Working through a nanobody interface on a chorismate pyruvate-lyase family protein

How does a small protein hold a surface that is greasy and strongly charged at once? That is the problem posed by this site on a chorismate pyruvate-lyase family protein from an unclassified Kitasatospora. Its strands offer oily side chains such as Val45, Leu49 and Phe160, but arginines (Arg43, Arg48, Arg85, Arg89) are scattered among them, and a glycine-rich loop runs along one edge. A binder must cover the oily parts without leaving the charges unanswered.

The target's sequence: MRRAAAPAHPLPPELARLDLVGRLILTCDGTVTPLVEQVVGERIVTARLAHVPAPPAEDVAELLAPTAGPLLSRTTHLVGAGSGRVYVRAATVMAVGALPAPLRADLLGSEEPIGRLLRRHRVESFREILSYSVPAGAGAARRYRVFAGGVPVMLIDEHFAPESLRAGG

The binder is a nanobody, a single antibody domain that reaches its target mainly through three loops, CDR1 to CDR3. Residues are numbered by simple count along each chain.

The starting nanobody: QVQLQESGGGLVQAGGSLRLSCVASGRTSEIDGMVWFRQAPGKERKFVAAIRGGSTNYAESVKGRFTISRDNAKNTVHLQMNSLKPEDTAVYYCHSFGKYSFESYWGKGTQVTVSS

Folding the sequences together gives this model.
Amino acid sequence: MRRAAAPAHPLPPELARLDLVGRLILTCDGTVTPLVEQVVGERIVTARLAHVPAPPAEDVAELLAPTAGPLLSRTTHLVGAGSGRVYVRAATVMAVGALPAPLRADLLGSEEPIGRLLRRHRVESFREILSYSVPAGAGAARRYRVFAGGVPVMLIDEHFAPESLRAGG
Amino acid sequence: QVQLQESGGGLVQAGGSLRLSCVASGRTSEIDGMVWFRQAPGKERKFVAAIRGGSTNYAESVKGRFTISRDNAKNTVHLQMNSLKPEDTAVYYCHSFGKYSFESYWGKGTQVTVSS
Repeated sequence: MRRAAAPAHPLPPELARLDLVGRLILTCDGTVTPLVEQVVGERIVTARLAHVPAPPAEDVAELLAPTAGPLLSRTTHLVGAGSGRVYVRAATVMAVGALPAPLRADLLGSEEPIGRLLRRHRVESFREILSYSVPAGAGAARRYRVFAGGVPVMLIDEHFAPESLRAGG
Repeated sequence: QVQLQESGGGLVQAGGSLRLSCVASGRTSEIDGMVWFRQAPGKERKFVAAIRGGSTNYAESVKGRFTISRDNAKNTVHLQMNSLKPEDTAVYYCHSFGKYSFESYWGKGTQVTVSS
């Protein structure tokens, strides 16, 4: 059996056929918004649709560190500032009780993007991609966790529109 | 498939109030949520408020002064704007998005001007 240096999170066949740009976007384990801006050629603004202490489905909560207190759900759209197109839909579930107290307080009182808050508080973190999928209606989706302090504190689902996954369309 | 029409803009003195409306028509059963954005001259479009299901959300700069509400029977979303400031001067746009697709819809905007 040959041991090859394969990517840690290989794309399923349907998504492996994307152009290089699409494959880079989907497999990126860093902040995705600047990459989408380069791909689509316009600035991205966010719409925060929900930011509520509501329980997700029980199986989703099992992917996160145990916490005393409710989980926080955040739903956002990444929207082209000029075109008005929705490029990414994101849903985040956060175990806010497992976050460092200064970050938790800031997150609850702030509308800032989660990545900016992580940087402000110098939270060492990494992302673990759990899955990719081809959702109904086109595009691509992925699910990943964010680890901080060795525990999974966030679960993020992102659904990318097709035009965010190819250069120049 | 969905058309959005804003109304209620105008000129108002600082400290005053305005109520914007956005009426949706067409295939409104496909709408998942409604969002207000605004764009000041020479600036980029910015999020103001959103309503989706039973949840509302606001930009920090308008929280406590603006209230978004929905009348589902009339397919209308309102933005009540109180304690207006000159920096609220902008064209206000209604935006809606679908439950299933990446289709999104925008109105043509309504001008709000707050004089000092």

Structures and outcomes here are all computed, not measured, so read every binding effect as a prediction. Each mutant is compared with the running best, which at first is the starting nanobody.

I would be grateful to learn whether the N57E/F97T mutant is expected to keep, gain or lose binding to the target.
Prediction: likely to keep it, at about the same level, so the running best stays. Binder Asn57, in CDR2, hydrogen-bonds to target Arg48. In the model, Glu57 forms a salt bridge with Arg48 and also bonds to the backbone of His51. In CDR3, Phe97 rests on Leu49 and His77, while Thr97 keeps only His77. The new charge pairing may offset the lost aromatic surface, though the two changes were not separated.

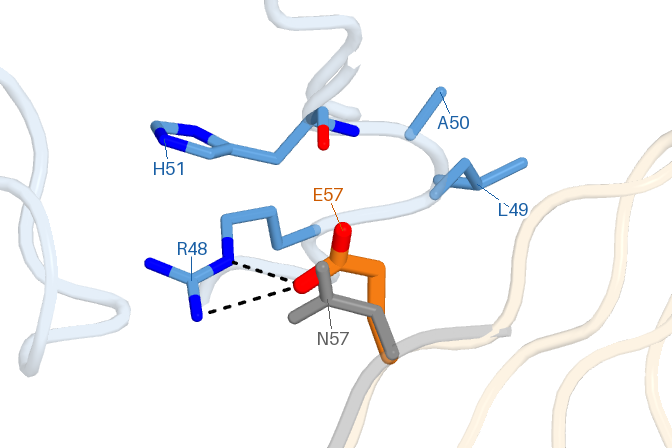
Close-up of N57E, with the old side chain in gray, the new one in orange and target residues Arg48, Leu49, Ala50 and His51 in blue. Dashes in these pictures mark polar contacts in a single prediction; some don't hold up in repeat predictions, and the text doesn't count them.

In the computational model, does R52N/F102G tighten or loosen the complex with the target?
Prediction: it loosens the complex greatly, and the running best stays. Arg52, in CDR2, only grazes Leu49 and Thr75. Phe102, in CDR3, lies across a broad patch from Val86 to Arg89 and from His159 to Ala161. The mutant has no reliably modelled placement. Glycine has no side chain to cover that patch, which probably matters, but the pair does not prove it.

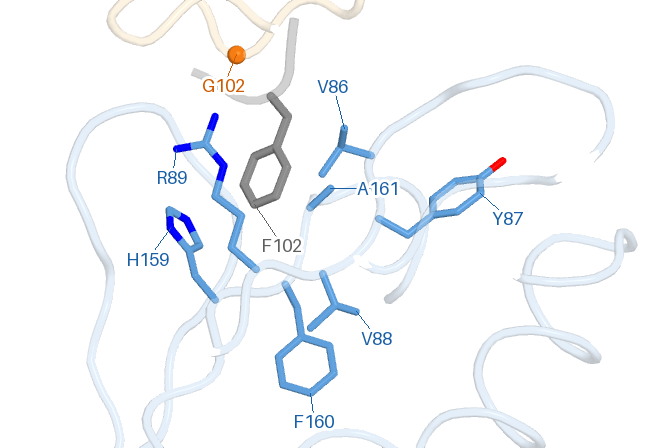
Close-up of F102G laid onto the earlier design's pose, with target residues Val86 to Arg89 and His159 to Ala161.

Predict the consequence of F102Y for target engagement.
Prediction: probably weaker engagement, by a clear margin, so the change is not kept. Tyr102 still touches Arg89 and the stretch from His159 to Ala161, and it adds Ala138 and Pro162, but it gives up Val86, Tyr87 and Val88. Tyrosine is phenylalanine plus a polar hydroxyl, and that polarity may suit this oily patch poorly.

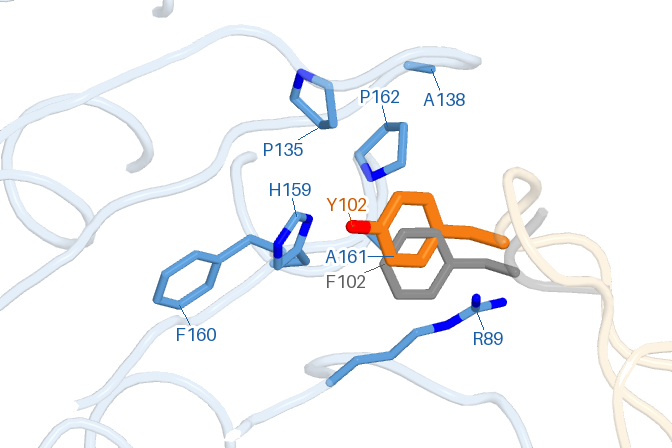
Close-up of F102Y, with target residues Arg89, Pro135, Ala138, His159, Phe160, Ala161 and Pro162.

Would Y100N/S101I disrupt binding to the target?
Prediction: no, it enhances binding, and this mutant becomes the running best. Both positions are in CDR3. Tyr100 merely brushes Arg89, and Asn100 has no steady contact. Ser101 gives Arg89 a backbone hydrogen bond, whereas Ile101 lays its side chain against that residue. Trp106 also gains contact with Val79. There are costs: Lys99 loses its backbone bond to Arg89, Phe102 leaves Arg89, and binder Arg52 comes near that like-charged residue. Isoleucine's larger oily surface may help, but the two changes are not separated.

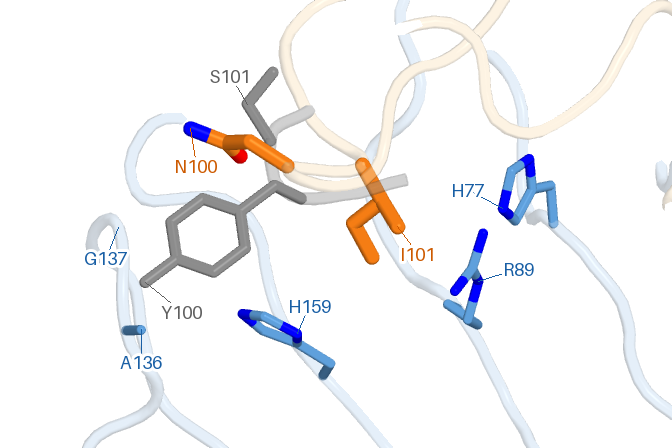
Close-up of S101I and Y100N, with target residues His77, Arg89, Ala136, Gly137 and His159.

I wonder if you could help me understand the effect of F102Y, made this time on the new running best, on how well the binder recognises the target.
Prediction: recognition suffers badly, and the running best stays. Here Phe102 covers Val86 and the run from His159 to Pro162, but Tyr102 keeps only Pro162. A new salt bridge between binder Lys63 and target Glu111 does not rescue the mutant, nor does a backbone bond from Gly98 to Arg89. The added hydroxyl is again a plausible reason, since it is the only atom added.

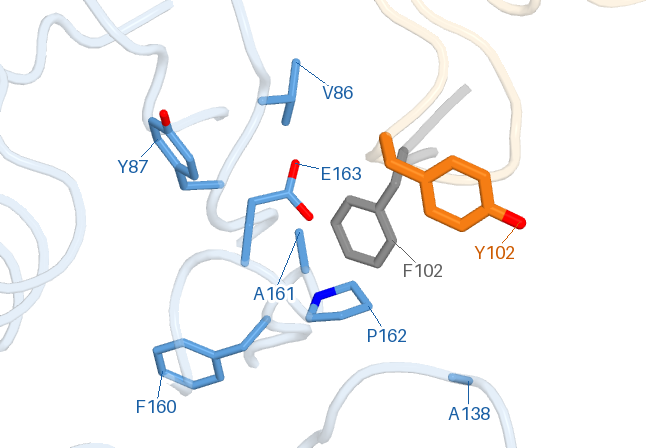
Close-up of F102Y, with target residues Val86, Tyr87, Ala138, Phe160, Ala161, Pro162 and Glu163.

Would you be so kind as to tell me whether the A50W/N57W mutant binds the target more tightly or more loosely than the running best does?
Prediction: far more loosely, unfortunately, so neither change is kept. Both sit in CDR2. Ala50 fits against Leu49, and Asn57 bonds to Arg48 while touching Leu49 and Ala50. With tryptophan at both positions, the model finds no dependable placement. Two such bulky side chains may simply be too large for this close contact, and Asn57's polar bond is given up as well.

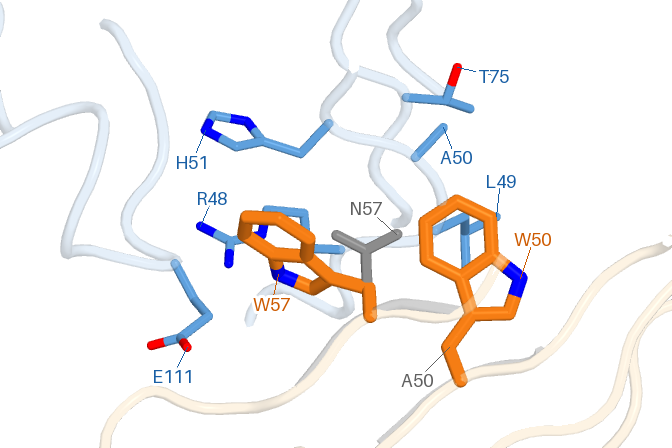
Close-up of N57W and A50W laid onto the earlier design's pose, with target residues Arg48, Leu49, Ala50, His51, Thr75 and Glu111.

I would be grateful to learn whether the Y58F/F102P mutant is expected to keep, gain or lose binding.
Prediction: likely to lose much of it, and the running best stays. Tyr58, in CDR2, gives Arg48 a hydrogen bond from its backbone, not its side chain. Phe102 covers the oily patch around Phe160. The mutant's contacts cannot be read with confidence. Proline lacks an aromatic ring, a likely handicap at 102, but Y58F was not tested apart from it.

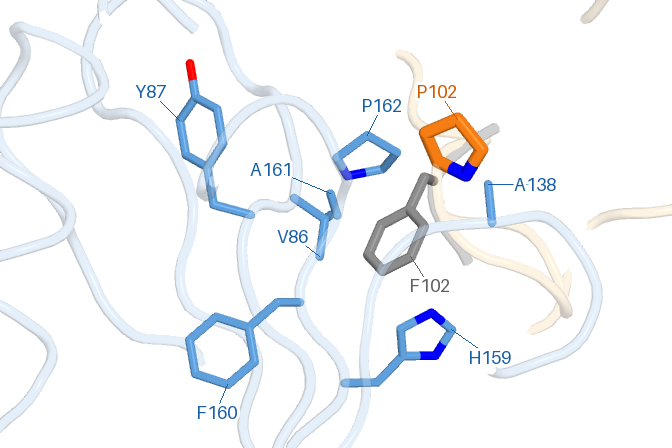
Close-up of F102P, with target residues Val86, Tyr87, Ala138 and His159 to Pro162.

In the computational model, does F97H/I101L tighten or loosen the complex?
Prediction: it loosens the complex sharply, and the change is dropped. Phe97 touches Leu49 and His77, and Ile101 lies on Arg89. Neither replacement settles into a trustworthy position. Histidine is more polar than phenylalanine, which may serve Leu49 badly, but the share owed to I101L is unknown.

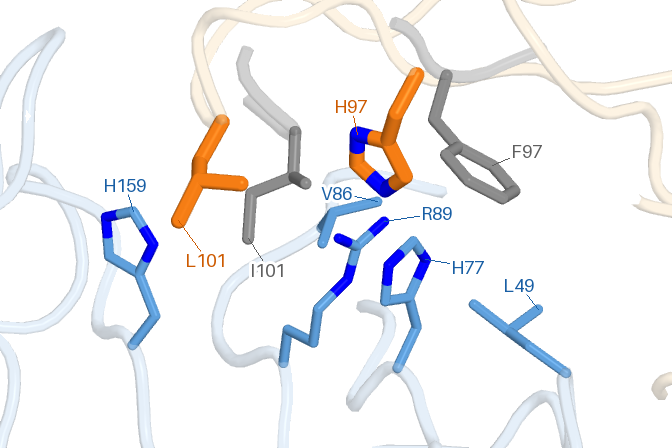
Close-up of I101L and F97H laid onto the earlier design's pose, with target residues Leu49, His77, Val86, Arg89 and His159.

Predict the consequence of S55I for target engagement.
Prediction: probably no real change in engagement, so the running best stays. Ser55, in CDR2, has no steady contact with the target. Ile55 reaches Ala50, while neighbouring Asn57 loses its touch on Leu49. One small oily contact gained and another lost may roughly cancel.

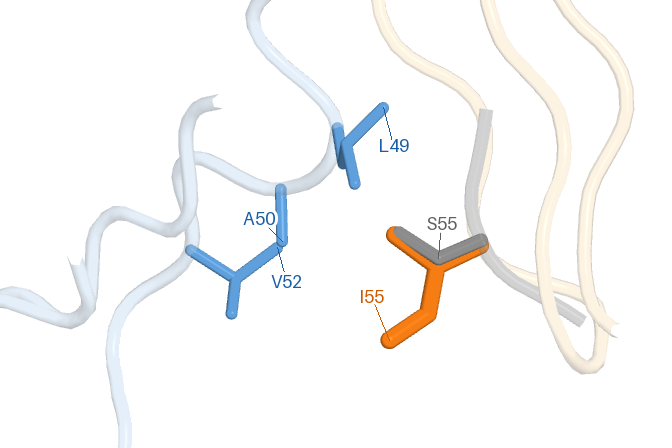
Close-up of S55I, with target residues Leu49, Ala50 and Val52.

Would F97L/S104Y disrupt binding to the target?
Prediction: yes, binding is severely disrupted, and the running best stays. Phe97 holds Leu49 and His77; Ser104, also in CDR3, makes only light contact with Gly84 and Val86. The mutant's pose is too uncertain to interpret. Tyrosine is much larger than serine and may crowd the loop, but the loss cannot be divided between the two changes.

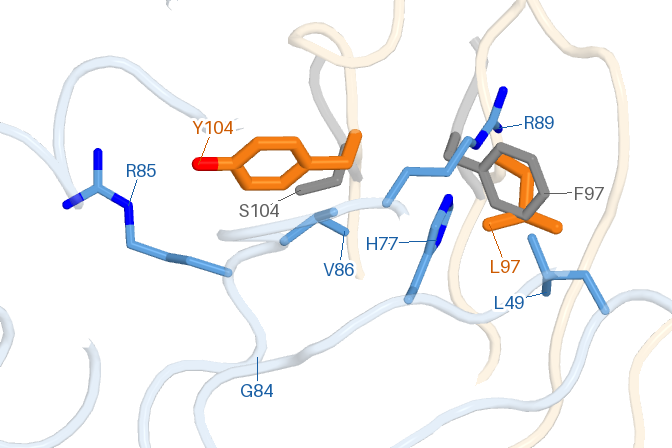
Close-up of S104Y and F97L laid onto the earlier design's pose, with target residues Leu49, His77, Gly84, Arg85, Val86 and Arg89.

I wonder if you could help me understand the effect of I101V/S104Q on how well the binder recognises the target.
Prediction: recognition suffers heavily, and neither change is carried forward. Val101 keeps Arg89 and adds Val86. Gln104 touches Arg85 and Val86 and bonds to the backbone of Val86. Gly98 also gains a backbone bond to Arg89. Yet Phe102 loses Val86 and His159, picking up Ala138 instead. The disturbed Phe102 may outweigh the additions, a reminder that more contacts need not mean a better predicted binder.

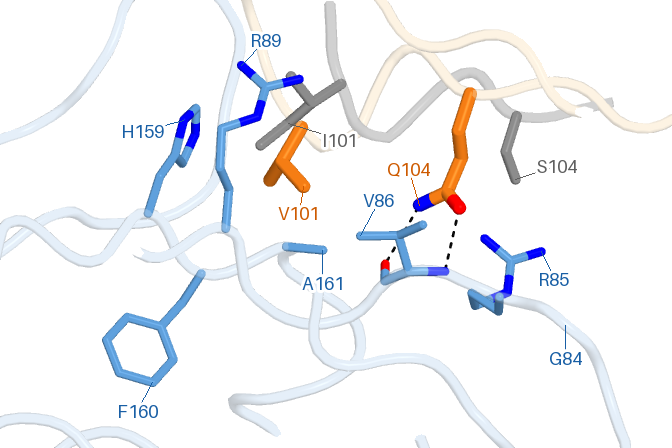
Close-up of I101V and S104Q, with target residues Gly84, Arg85, Val86, Arg89, His159, Phe160 and Ala161.

Would you be so kind as to tell me whether the A59Q/F97T mutant binds more tightly or more loosely than the running best does?
Prediction: much more loosely, so the running best stays. Ala59, in CDR2, skims Glu111, and Gln59 has no lasting contact. Thr97 keeps His77 but drops Leu49. Arg52 gains contact with Leu49 and a hydrogen bond to Thr75, while Phe47 leaves Glu111, Asn57 leaves Leu49 and Tyr58 loses its backbone bond to Arg48. Threonine's smaller, more polar side chain may cover Leu49 poorly, but A59Q could share the blame.

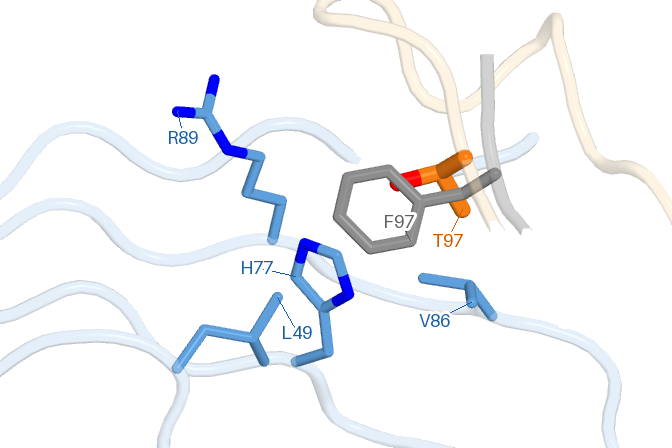
Close-up of F97T, with target residues Leu49, His77, Val86 and Arg89.

I would be grateful to learn whether the F97Y mutant is expected to keep, gain or lose binding.
Prediction: likely to lose a great deal, and the running best stays. Tyr97 still touches both Leu49 and His77, but Asn57 loses Leu49 and Trp106 loses Val79. As the change stands alone, the predicted loss belongs to it. The extra polar hydroxyl may be unwelcome beside Leu49.

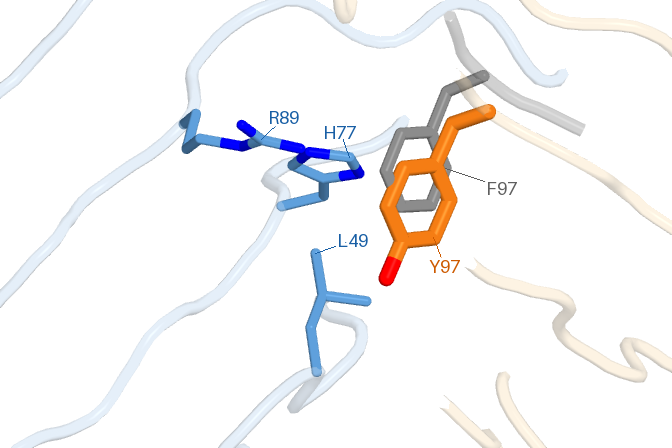
Close-up of F97Y, with target residues Leu49, His77 and Arg89.

In the computational model, does F97I tighten or loosen the complex?
Prediction: it loosens the complex by a wide margin, and phenylalanine stays. Ile97 touches the same two residues, Leu49 and His77, so the list of contacts does not explain the drop. Isoleucine is oily but not aromatic, which hints that the flat ring itself matters here.

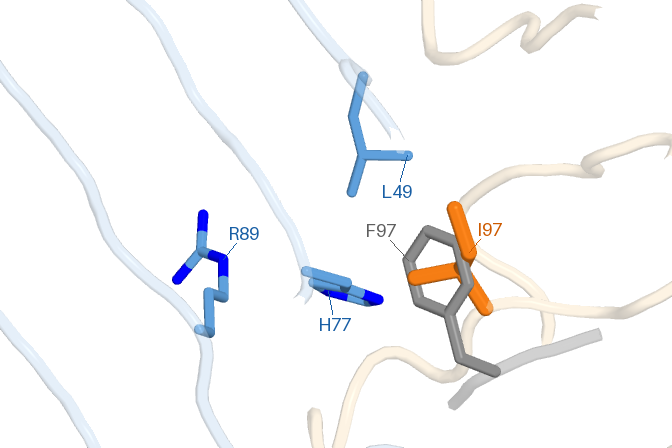
Close-up of F97I, with target residues Leu49, His77 and Arg89.

Predict the consequence of R52M/I101S for target engagement.
Prediction: probably little or no change in engagement, so the running best stays. Met52 touches Leu49 and Thr75 and removes a positive charge from near Arg89. Ser101 trades side-chain contact with Arg89 for a backbone hydrogen bond. Phe102 gains Tyr87 and Val88, and Ser55 gains Ala50, but Phe47 loses Arg48, Asn57 loses Leu49 and Tyr58 loses its backbone bond to Arg48. Gains and losses appear to balance, with neither change isolated.

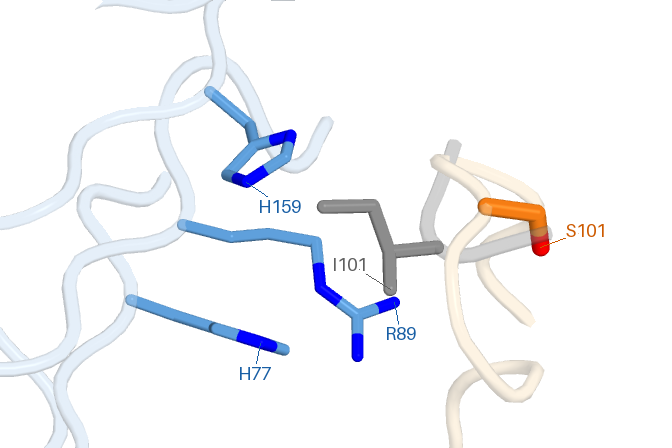
Close-up of I101S, with target residues His77, Arg89 and His159.

Would D32L disrupt binding to the target?
Prediction: yes, binding is badly disrupted, and the running best stays. Asp32, in CDR1, only grazes Arg89, and the mutant has no pose firm enough to read. Leucine removes a negative charge close to a positive one, a plausible reason for so large an effect from so slight a contact.

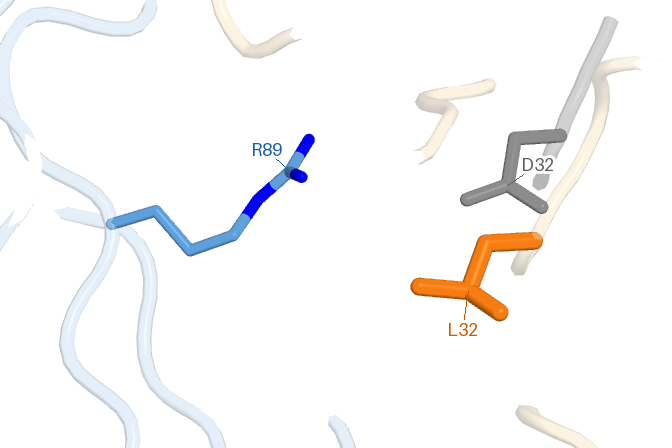
Close-up of D32L, with target residue Arg89.

I wonder if you could help me understand the effect of F97L/S104E on how well the binder recognises the target.
Prediction: recognition suffers greatly, and both changes are set aside. Leu97 replaces the ring over Leu49 and His77, and Glu104 puts a larger, charged side chain where serine only skims Gly84 and Val86. Neither can be placed confidently. Losing the aromatic ring may contribute, but the pair leaves each change's share open.

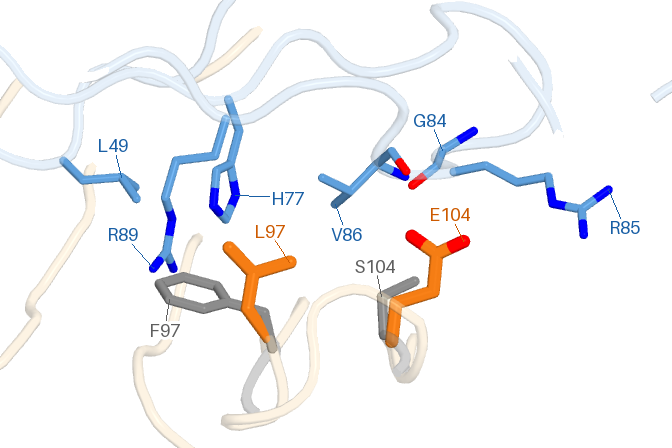
Close-up of F97L and S104E laid onto the earlier design's pose, with target residues Leu49, His77, Gly84, Arg85, Val86 and Arg89.

Would you be so kind as to tell me whether the S104G mutant binds the target more tightly or more loosely than the running best does?
Prediction: more tightly than the running best, whose place it takes. Gly104 itself only skims Ser83, Gly84 and Arg85. The gains are nearby: the side chain of His95 bonds to the backbone of Gly84, and Phe102 forms a backbone-to-backbone hydrogen bond with Val86, though its side chain no longer rests there. Glycine's small size may let the loop settle closer to the target.

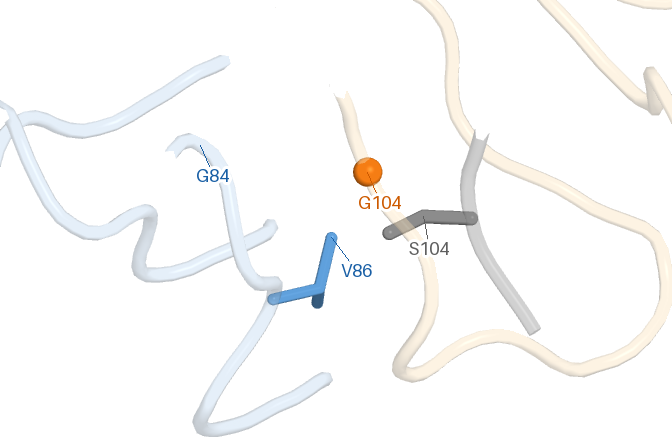
Close-up of S104G, with target residues Gly84 and Val86.

The overall best is therefore the starting nanobody carrying Y100N/S101I and S104G, predicted to be far better than the start.

The final nanobody: QVQLQESGGGLVQAGGSLRLSCVASGRTSEIDGMVWFRQAPGKERKFVAAIRGGSTNYAESVKGRFTISRDNAKNTVHLQMNSLKPEDTAVYYCHSFGKNIFEGYWGKGTQVTVSS

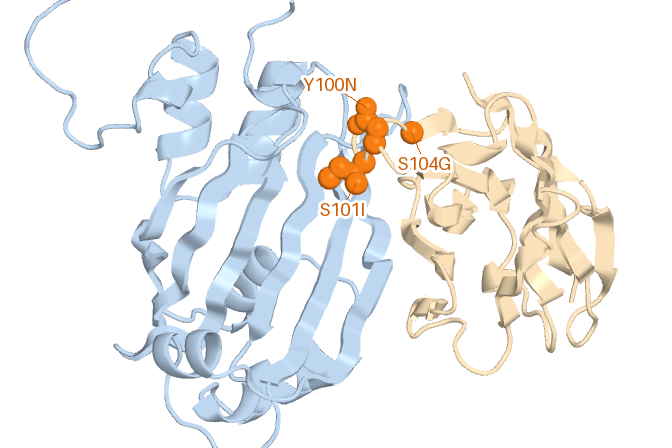
The whole final complex, with the target in pale blue, the binder in pale orange and the side chains that differ from the start as orange spheres.

What does this target want from a binder? The predictions favor phenylalanine at 102, against the oily patch around Phe160 to Pro162: tyrosine alone loses ground twice, and the mutants with glycine or proline there also fall. They favor phenylalanine at 97, over Leu49 and His77, since tyrosine and isoleucine each fail alone. Threonine at 97 held level once, beside N57E in the starting nanobody, so that preference may depend on its surroundings.

Around the arginines, the predictions favor keeping Asp32 near Arg89 and a polar or acidic residue at 57 for Arg48. Position 101 looks more forgiving: isoleucine came in with a gain, yet serine held level alongside R52M. Position 104 seems to want something small, as glycine improves on serine, while the larger tyrosine, glutamine and glutamate appear only in losing pairs. Bulk at 50 and 57 together is best avoided. Glu44, which pairs with Arg43, and Glu60, whose backbone bonds to Glu111, look useful in the model but were never varied, so their worth remains open.